Engineer: The target is a bacterial VOC domain-containing protein: MTTIPAVLGLHHFAWRCRNAEETRHFYEDILGLPLTHVIRLDRVPSTGEHCPYVHLFFELADGSNIAFFDLGDNTAALPSPNTPPWVNHIAFRLATLGELDSMKQRLVQHDIQVLGITNHEFVRSIYFFDPNGLRLEFTVVVANAETLEGYKMRARGTLDAWTADQKKAAPETRPV

The starting design is a 63-residue minibinder: SKEEKIELKKKQARGYIAYLEEYKEDYRKMYENGDISLEEFEEFVAMTNALIKFMLRHLAAQN

Folding the sequences together gives this model.
């Protein structure tokens, strides 16, 4: 029997951008995420497909990246049409509420529509879109360590209750 | 064909825009029911409109 290897962390999230320089300006100049790596190739390594592209990496403070492909066709990723607009997003962490407010003001200064600051049970957040229509969040954890530990203790039970309820509500041939 | 794929993408984009327009009506009902504040309603609508703008840009790029 072998143990499951440790997954050490998020290396990067990859998405599609319509224009590499537009995306660089937003993530590097506005958000302050340095551009640390660019790959430029004519073929996709995993498939062999001929598609000239650039692959940009913007680094977060923890060494992870948000990354983008520009396929040279002025086309960004299309939001998922089968998913409510508030569901799919990427959340980045900030350290303090003061930093959250400062980032909100910076985004507003650059004419970016911002939702928030919002109150969730364990975080405070703002939501906005990047220039590609990718939904982003900055979040600050406001719950104390005891509250967060309580979430861990209850996590499986909460999911199991949901799973049980979904089986009862499943639309298998239900009478009207 | 390339032409058929383009028209399918346009149809999907228009369908999602229509869905997002209906979502704004849901936010209005939530506000009227007291489930969200006026400020929350206005922000939710503004965020939905920003996404519609991205979808309209996508639709225009297919011409």

Where do they meet?

Analyst: Every structure and binding outcome here is computed, not measured. The binder's first helix lies along a target loop, from Pro81 to Trp86. Its second helix crosses target Gln113, Leu115 and the strand from Tyr127 to Phe129. Each step mutates the best binder so far, called the reference, and is compared with it.

Engineer: In the first helix, Ala13 has no lasting contact, while Tyr23 rests on target Pro84, Pro85 and Trp86, hydrogen-bonding to the last. Would p.Ala13Ile + p.Tyr23Val hurt binding?

Analyst: No, it is predicted to help, and this becomes the reference. Ile13 reaches target Leu78, while Val23 gives up the tyrosine's contacts. The new hydrophobic contact may outweigh that loss, but neither mutation is tested alone.

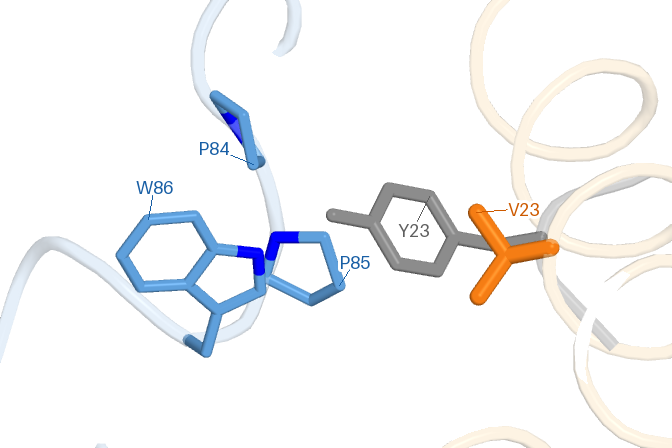
Binder p.Tyr23Val, with the old side chain gray, the new one orange, and target Pro84, Pro85 and Trp86 blue. These views use one predicted model apiece and draw its polar contacts as dashes; the discussion ignores those that don't recur across predictions.

Engineer: His58, in the second helix, touches target Ala76, Leu78 and Pro79 and hydrogen-bonds to Ala77's backbone. Is p.His58Arg worth synthesizing for tighter binding?

Analyst: No, it is predicted to bind far worse. No reliable bound arrangement emerges, perhaps because the long, charged arginine cannot settle against this loop as a compact ring does.

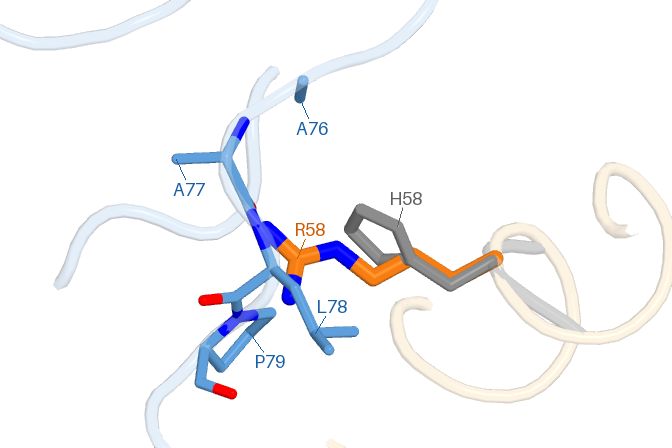
Binder p.His58Arg, laid onto the reference pose, beside target Ala76 through Pro79.

Engineer: Phe44, on the same helix, leans on target Leu115. What happens with p.Phe44Leu?

Analyst: Predicted binding improves greatly, so it is carried forward. Leu44 has no persistent target contact, but binder Lys9 gains a salt bridge to target Asp73 and a hydrogen bond to Thr75. The smaller side chain may let the helices seat differently; its own contacts don't explain the gain.

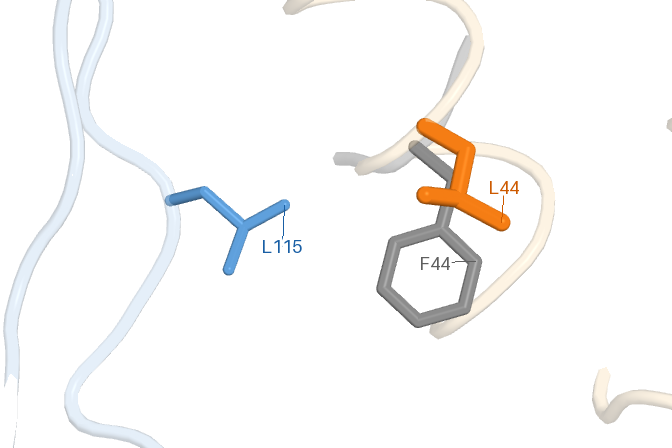
Binder p.Phe44Leu beside target Leu115.

Engineer: Nearby, Ala46 touches target Gln113, and binder Met47 spans target residues 113–115 and 127–129. Does p.Ala46Asn + p.Met47Trp leave binding better or worse?

Analyst: Far worse in the prediction, with no dependable placement on the target. Tryptophan may be too bulky for the methionine's space, though Asn46 could contribute.

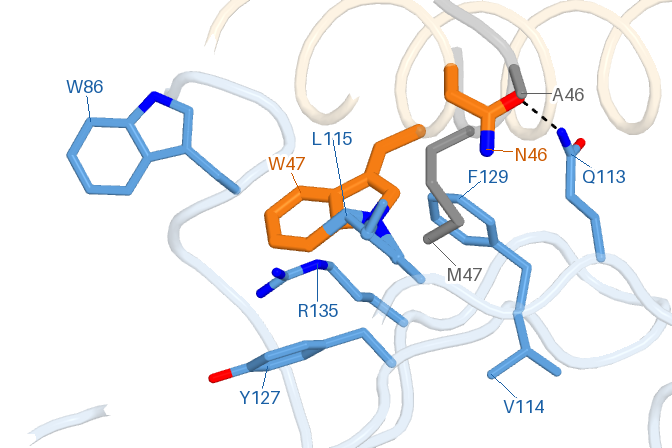
Binder p.Ala46Asn + p.Met47Trp near target Gln113, Leu115, Tyr127 and Phe129.

Engineer: In the first helix, Tyr16 covers target Leu78, Pro79 and Pro81, and binder Tyr19 meets target Pro85. Is p.Tyr16Met + p.Tyr19Leu likely to reinforce the interaction?

Analyst: No, it is expected to undermine it badly, and the complex becomes uncertain. Aromatic rings stack well on prolines, so removing both plausibly loosens the hold on this loop.

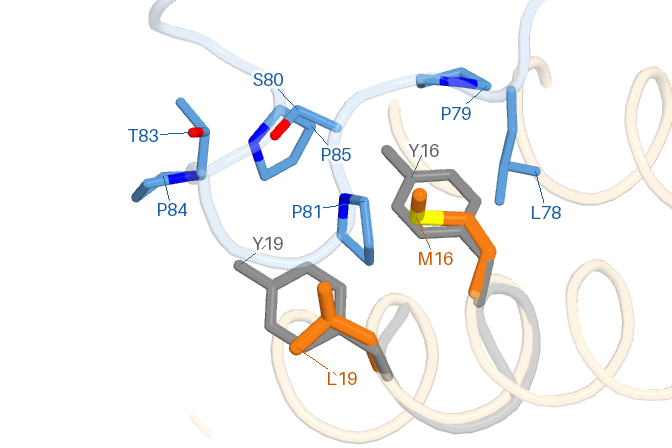
Binder p.Tyr16Met + p.Tyr19Leu, laid onto the reference pose, near target Leu78, Pro79, Pro81 and Pro85.

Engineer: Binder Glu22, in the first helix, has no regular partner, while Met47 sits between target Leu115 and Phe129. Would p.Glu22Gln + p.Met47Phe hurt?

Analyst: Yes, it's predicted to hurt. Gln22 stays out of contact, and Phe47 keeps the methionine's partners except target Val114. A rigid ring may fit them less closely than a flexible chain.

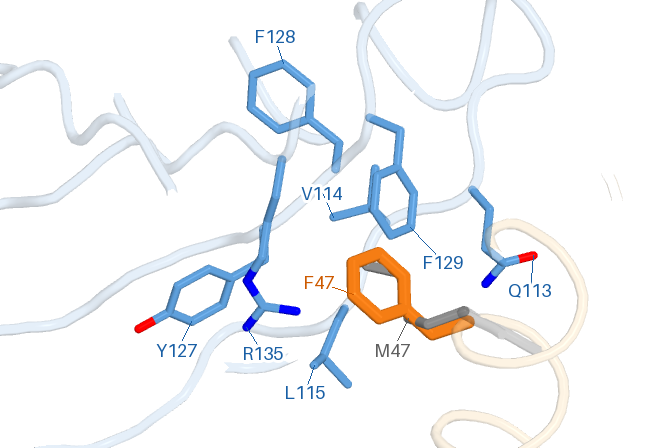
Binder p.Met47Phe among target Gln113, Val114, Leu115 and Phe129.

Engineer: Leu51, midway along the second helix, lies against target Phe129 and Gly133. Is p.Leu51Arg worth making?

Analyst: No, predicted binding is much weaker, with no trustworthy bound structure. The likely cost is burying a charge on a nonpolar patch.

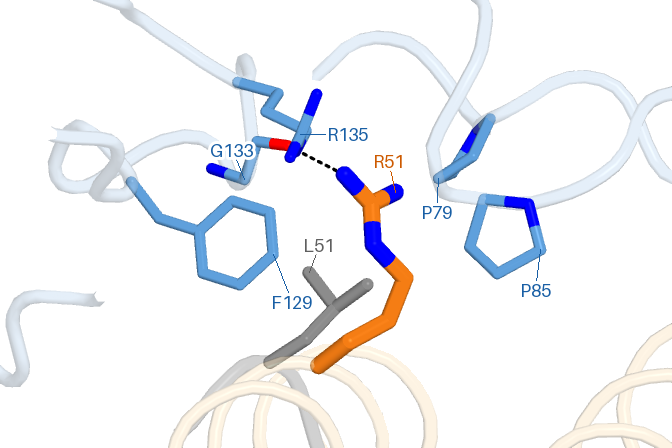
Binder p.Leu51Arg near target Phe129, Gly133 and Arg135.

Engineer: On that helix, Ala50 meets target Gln113, and Phe54 covers target Phe129, Asp130 and Pro131. What happens with p.Ala50Asn + p.Phe54Tyr?

Analyst: Modelled binding gets weaker. Both residues keep the same partners, so the contacts offer no explanation. The added polar groups might shed water without gaining hydrogen bonds in return.

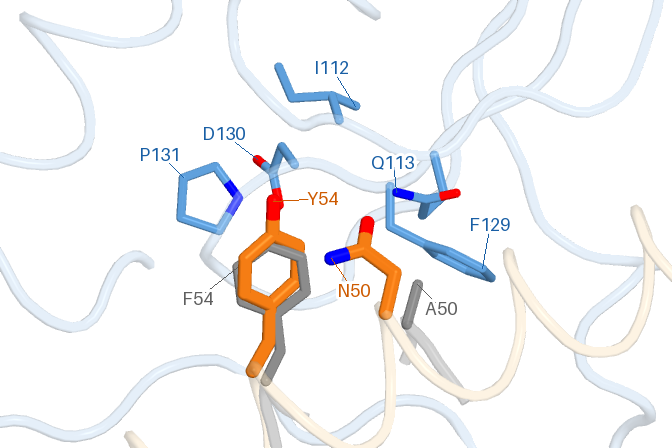
Binder p.Ala50Asn + p.Phe54Tyr beside target Gln113, Phe129, Asp130 and Pro131.

Engineer: Gln12, in the first helix, only grazes target Leu78, while Met47 bridges the target's Leu115 loop and Phe129 strand. Tell me whether p.Gln12Met + p.Met47Gln binds better or worse.

Analyst: Much worse, as computed. Met12 just brushes target Pro81. Gln47 hydrogen-bonds to target Gln113's backbone and keeps Leu115 but leaves the strand, and the binder shifts. That suggests a polar amide cannot replace methionine against these aromatic residues.

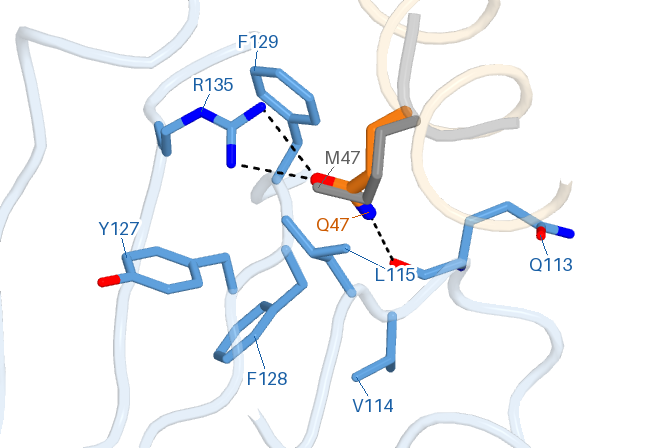
Binder p.Met47Gln near target Gln113, Leu115, Tyr127 and Phe129.

Engineer: Leu20, in the first helix, rests on target Pro85, and Ala46 on target Gln113. Is p.Leu20Val + p.Ala46Gln likely to strengthen the interaction?

Analyst: No, it is predicted to weaken it severely, leaving the binder's position unresolved. Valine may fall short of the proline, or glutamine may crowd the alanine's spot.

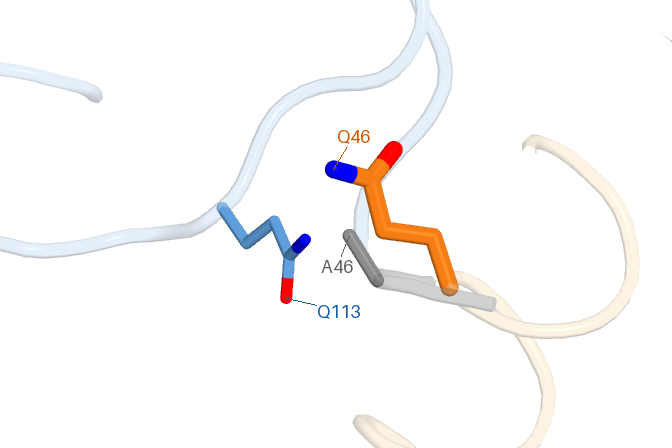
Binder p.Ala46Gln beside target Gln113.

Engineer: Binder Lys9 bonds with target Asp73 and Thr75, and Tyr16 lies over target Leu78, Pro79 and Pro81. Would p.Lys9Arg + p.Tyr16Trp hurt?

Analyst: Yes, the predicted loss is large. Arg9 loses the salt bridge and hydrogen bond. Trp16 hydrogen-bonds to target Pro79's backbone and reaches Ser80, but leaves Leu78. Preserving charge and aromaticity apparently isn't enough when the shapes change.

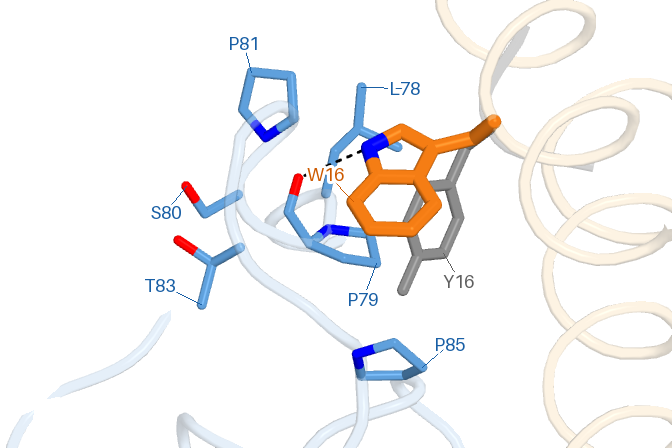
Binder p.Tyr16Trp beside target Leu78, Pro79, Ser80 and Pro81.

Engineer: Gln62, in the binder's tail, hydrogen-bonds to target Asn74's backbone. Is p.Gln62Val worth synthesizing?

Analyst: Probably not; predicted binding looks unchanged, and the reference stays. Val62 makes no lasting contact, which suggests that this peripheral hydrogen bond adds little.

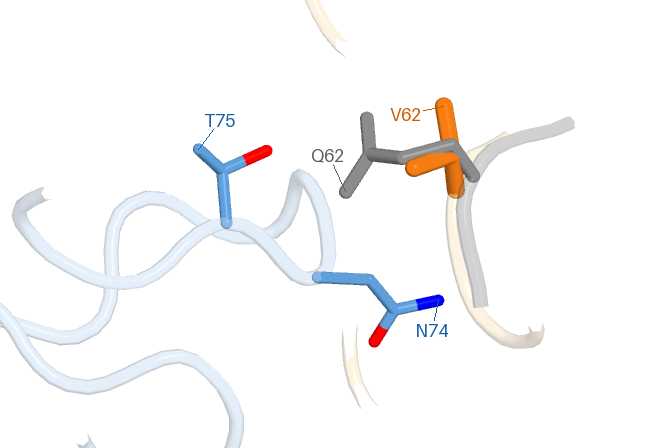
Binder p.Gln62Val near target Asn74 and Thr75.

Engineer: In the reference, Val23 now touches target Pro85, and Met55, in the second helix, meets target Pro79. What happens with p.Val23Met + p.Met55Tyr?

Analyst: Computed binding drops sharply. Both keep their partners, but binder Lys9 loses target Thr75 and binder Tyr16 trades target Leu78 for Thr83. The larger side chains may nudge the first helix out of place.

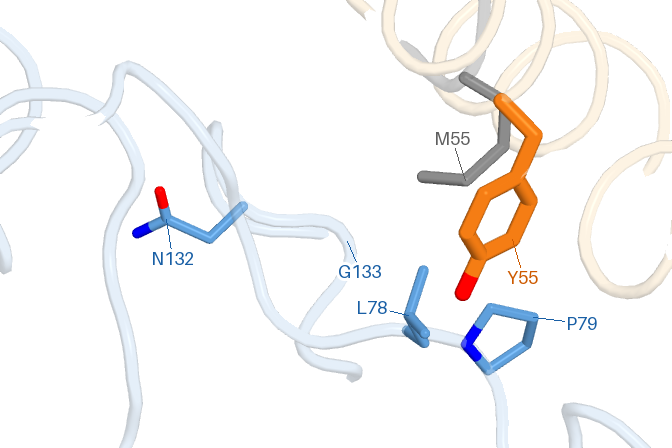
Binder p.Met55Tyr near target Leu78, Pro79, Asn132 and Gly133.

Engineer: With Val23 on target Pro85 and Phe54 over target Phe129 through Pro131, does p.Val23Glu + p.Phe54Ile leave binding better or worse?

Analyst: Better, by prediction, and it becomes the reference. Glu23 still touches target Pro85, Ile54 sits on target Phe129 and Gly133, and binder Ala61 gains a backbone hydrogen bond to target Asn74. Isoleucine may let the helix end settle closer, though either mutation could be responsible.

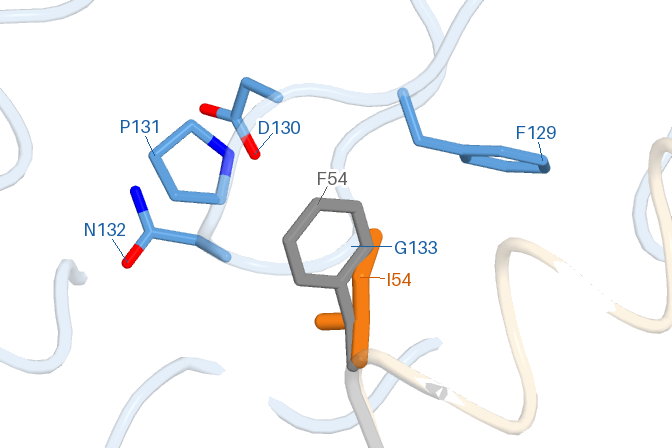
Binder p.Phe54Ile beside target Phe129 through Gly133.

Engineer: Met47 still contacts target Gln113, Leu115 and Tyr127 through Phe129. Is p.Met47Arg likely to reinforce that interaction?

Analyst: No, binding is expected to suffer greatly. Of those partners Arg47 keeps only Leu115, and it lies near target Arg135. Lost packing and repulsion between positive charges are the likely causes.

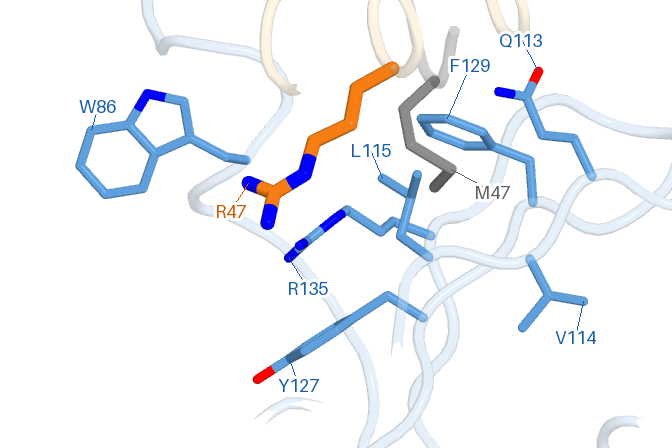
Binder p.Met47Arg near target Leu115, Tyr127, Phe129 and Arg135.

Engineer: Leu51 touches target Phe129 and Gly133, and Gln62 bonds to target Asn74. Would p.Leu51Trp + p.Gln62His hurt?

Analyst: Yes, it's predicted to hurt. Trp51 adds target Pro79 and Pro85 and a hydrogen bond to Gly133's backbone, while His62 rests on target Asn74 and Thr75. Binder Tyr16 loses target Leu78, so the bulky ring may disturb neighbouring packing despite its extra contacts.

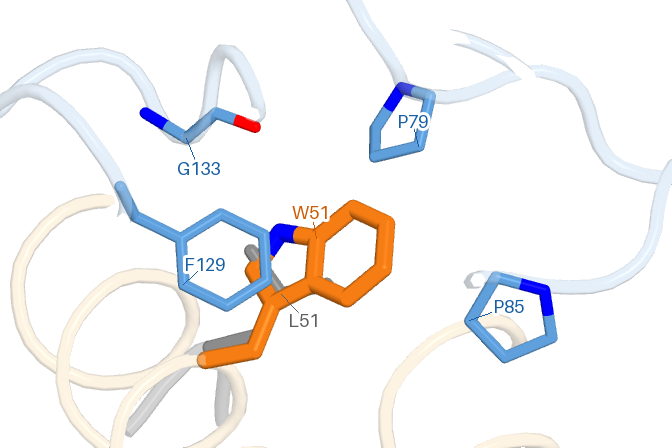
Binder p.Leu51Trp among target Pro79, Pro85, Phe129 and Gly133.

Engineer: Which design ranks highest overall?

Analyst: The one carrying p.Ala13Ile + p.Tyr23Glu + p.Phe44Leu + p.Phe54Ile relative to the start. It is predicted to bind far better than the start, with a confidently modelled interface. Its sequence is: SKEEKIELKKKQIRGYIAYLEEEKEDYRKMYENGDISLEEFEELVAMTNALIKIMLRHLAAQN

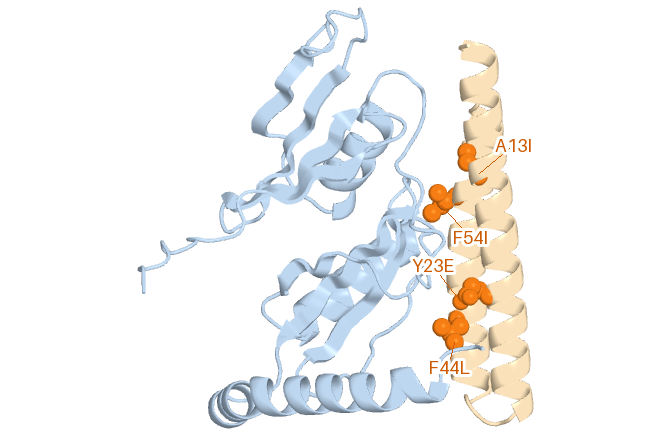
The final complex, with the target pale blue, the binder pale orange, and side chains that differ from the start as orange spheres.

Engineer: What does this target want from a binder?

Analyst: The predictions favor moderately sized nonpolar side chains on the second helix: flexible Met47 between target Leu115 and the Phe129 strand, with Leu51 and Ile54 on target Phe129 and Gly133. They prefer leucine to phenylalanine at binder position 44, and histidine to arginine at 58.

On the first helix, they favor keeping Tyr16 and Leu20 against the target's proline-rich loop, and Lys9 paired with target Asp73. Those preferences, like the ones for binder Glu23, Ala46, Ala50, Ile54 and Met55, rest on paired mutations and are less certain. Binder position 62 tolerates valine.

The clearest thing to avoid is arginine at 47, 51 or 58. More tentatively, the predictions disfavor aromatic rings at 47, 51 and 55, and polar amides at 46, 47 and 50.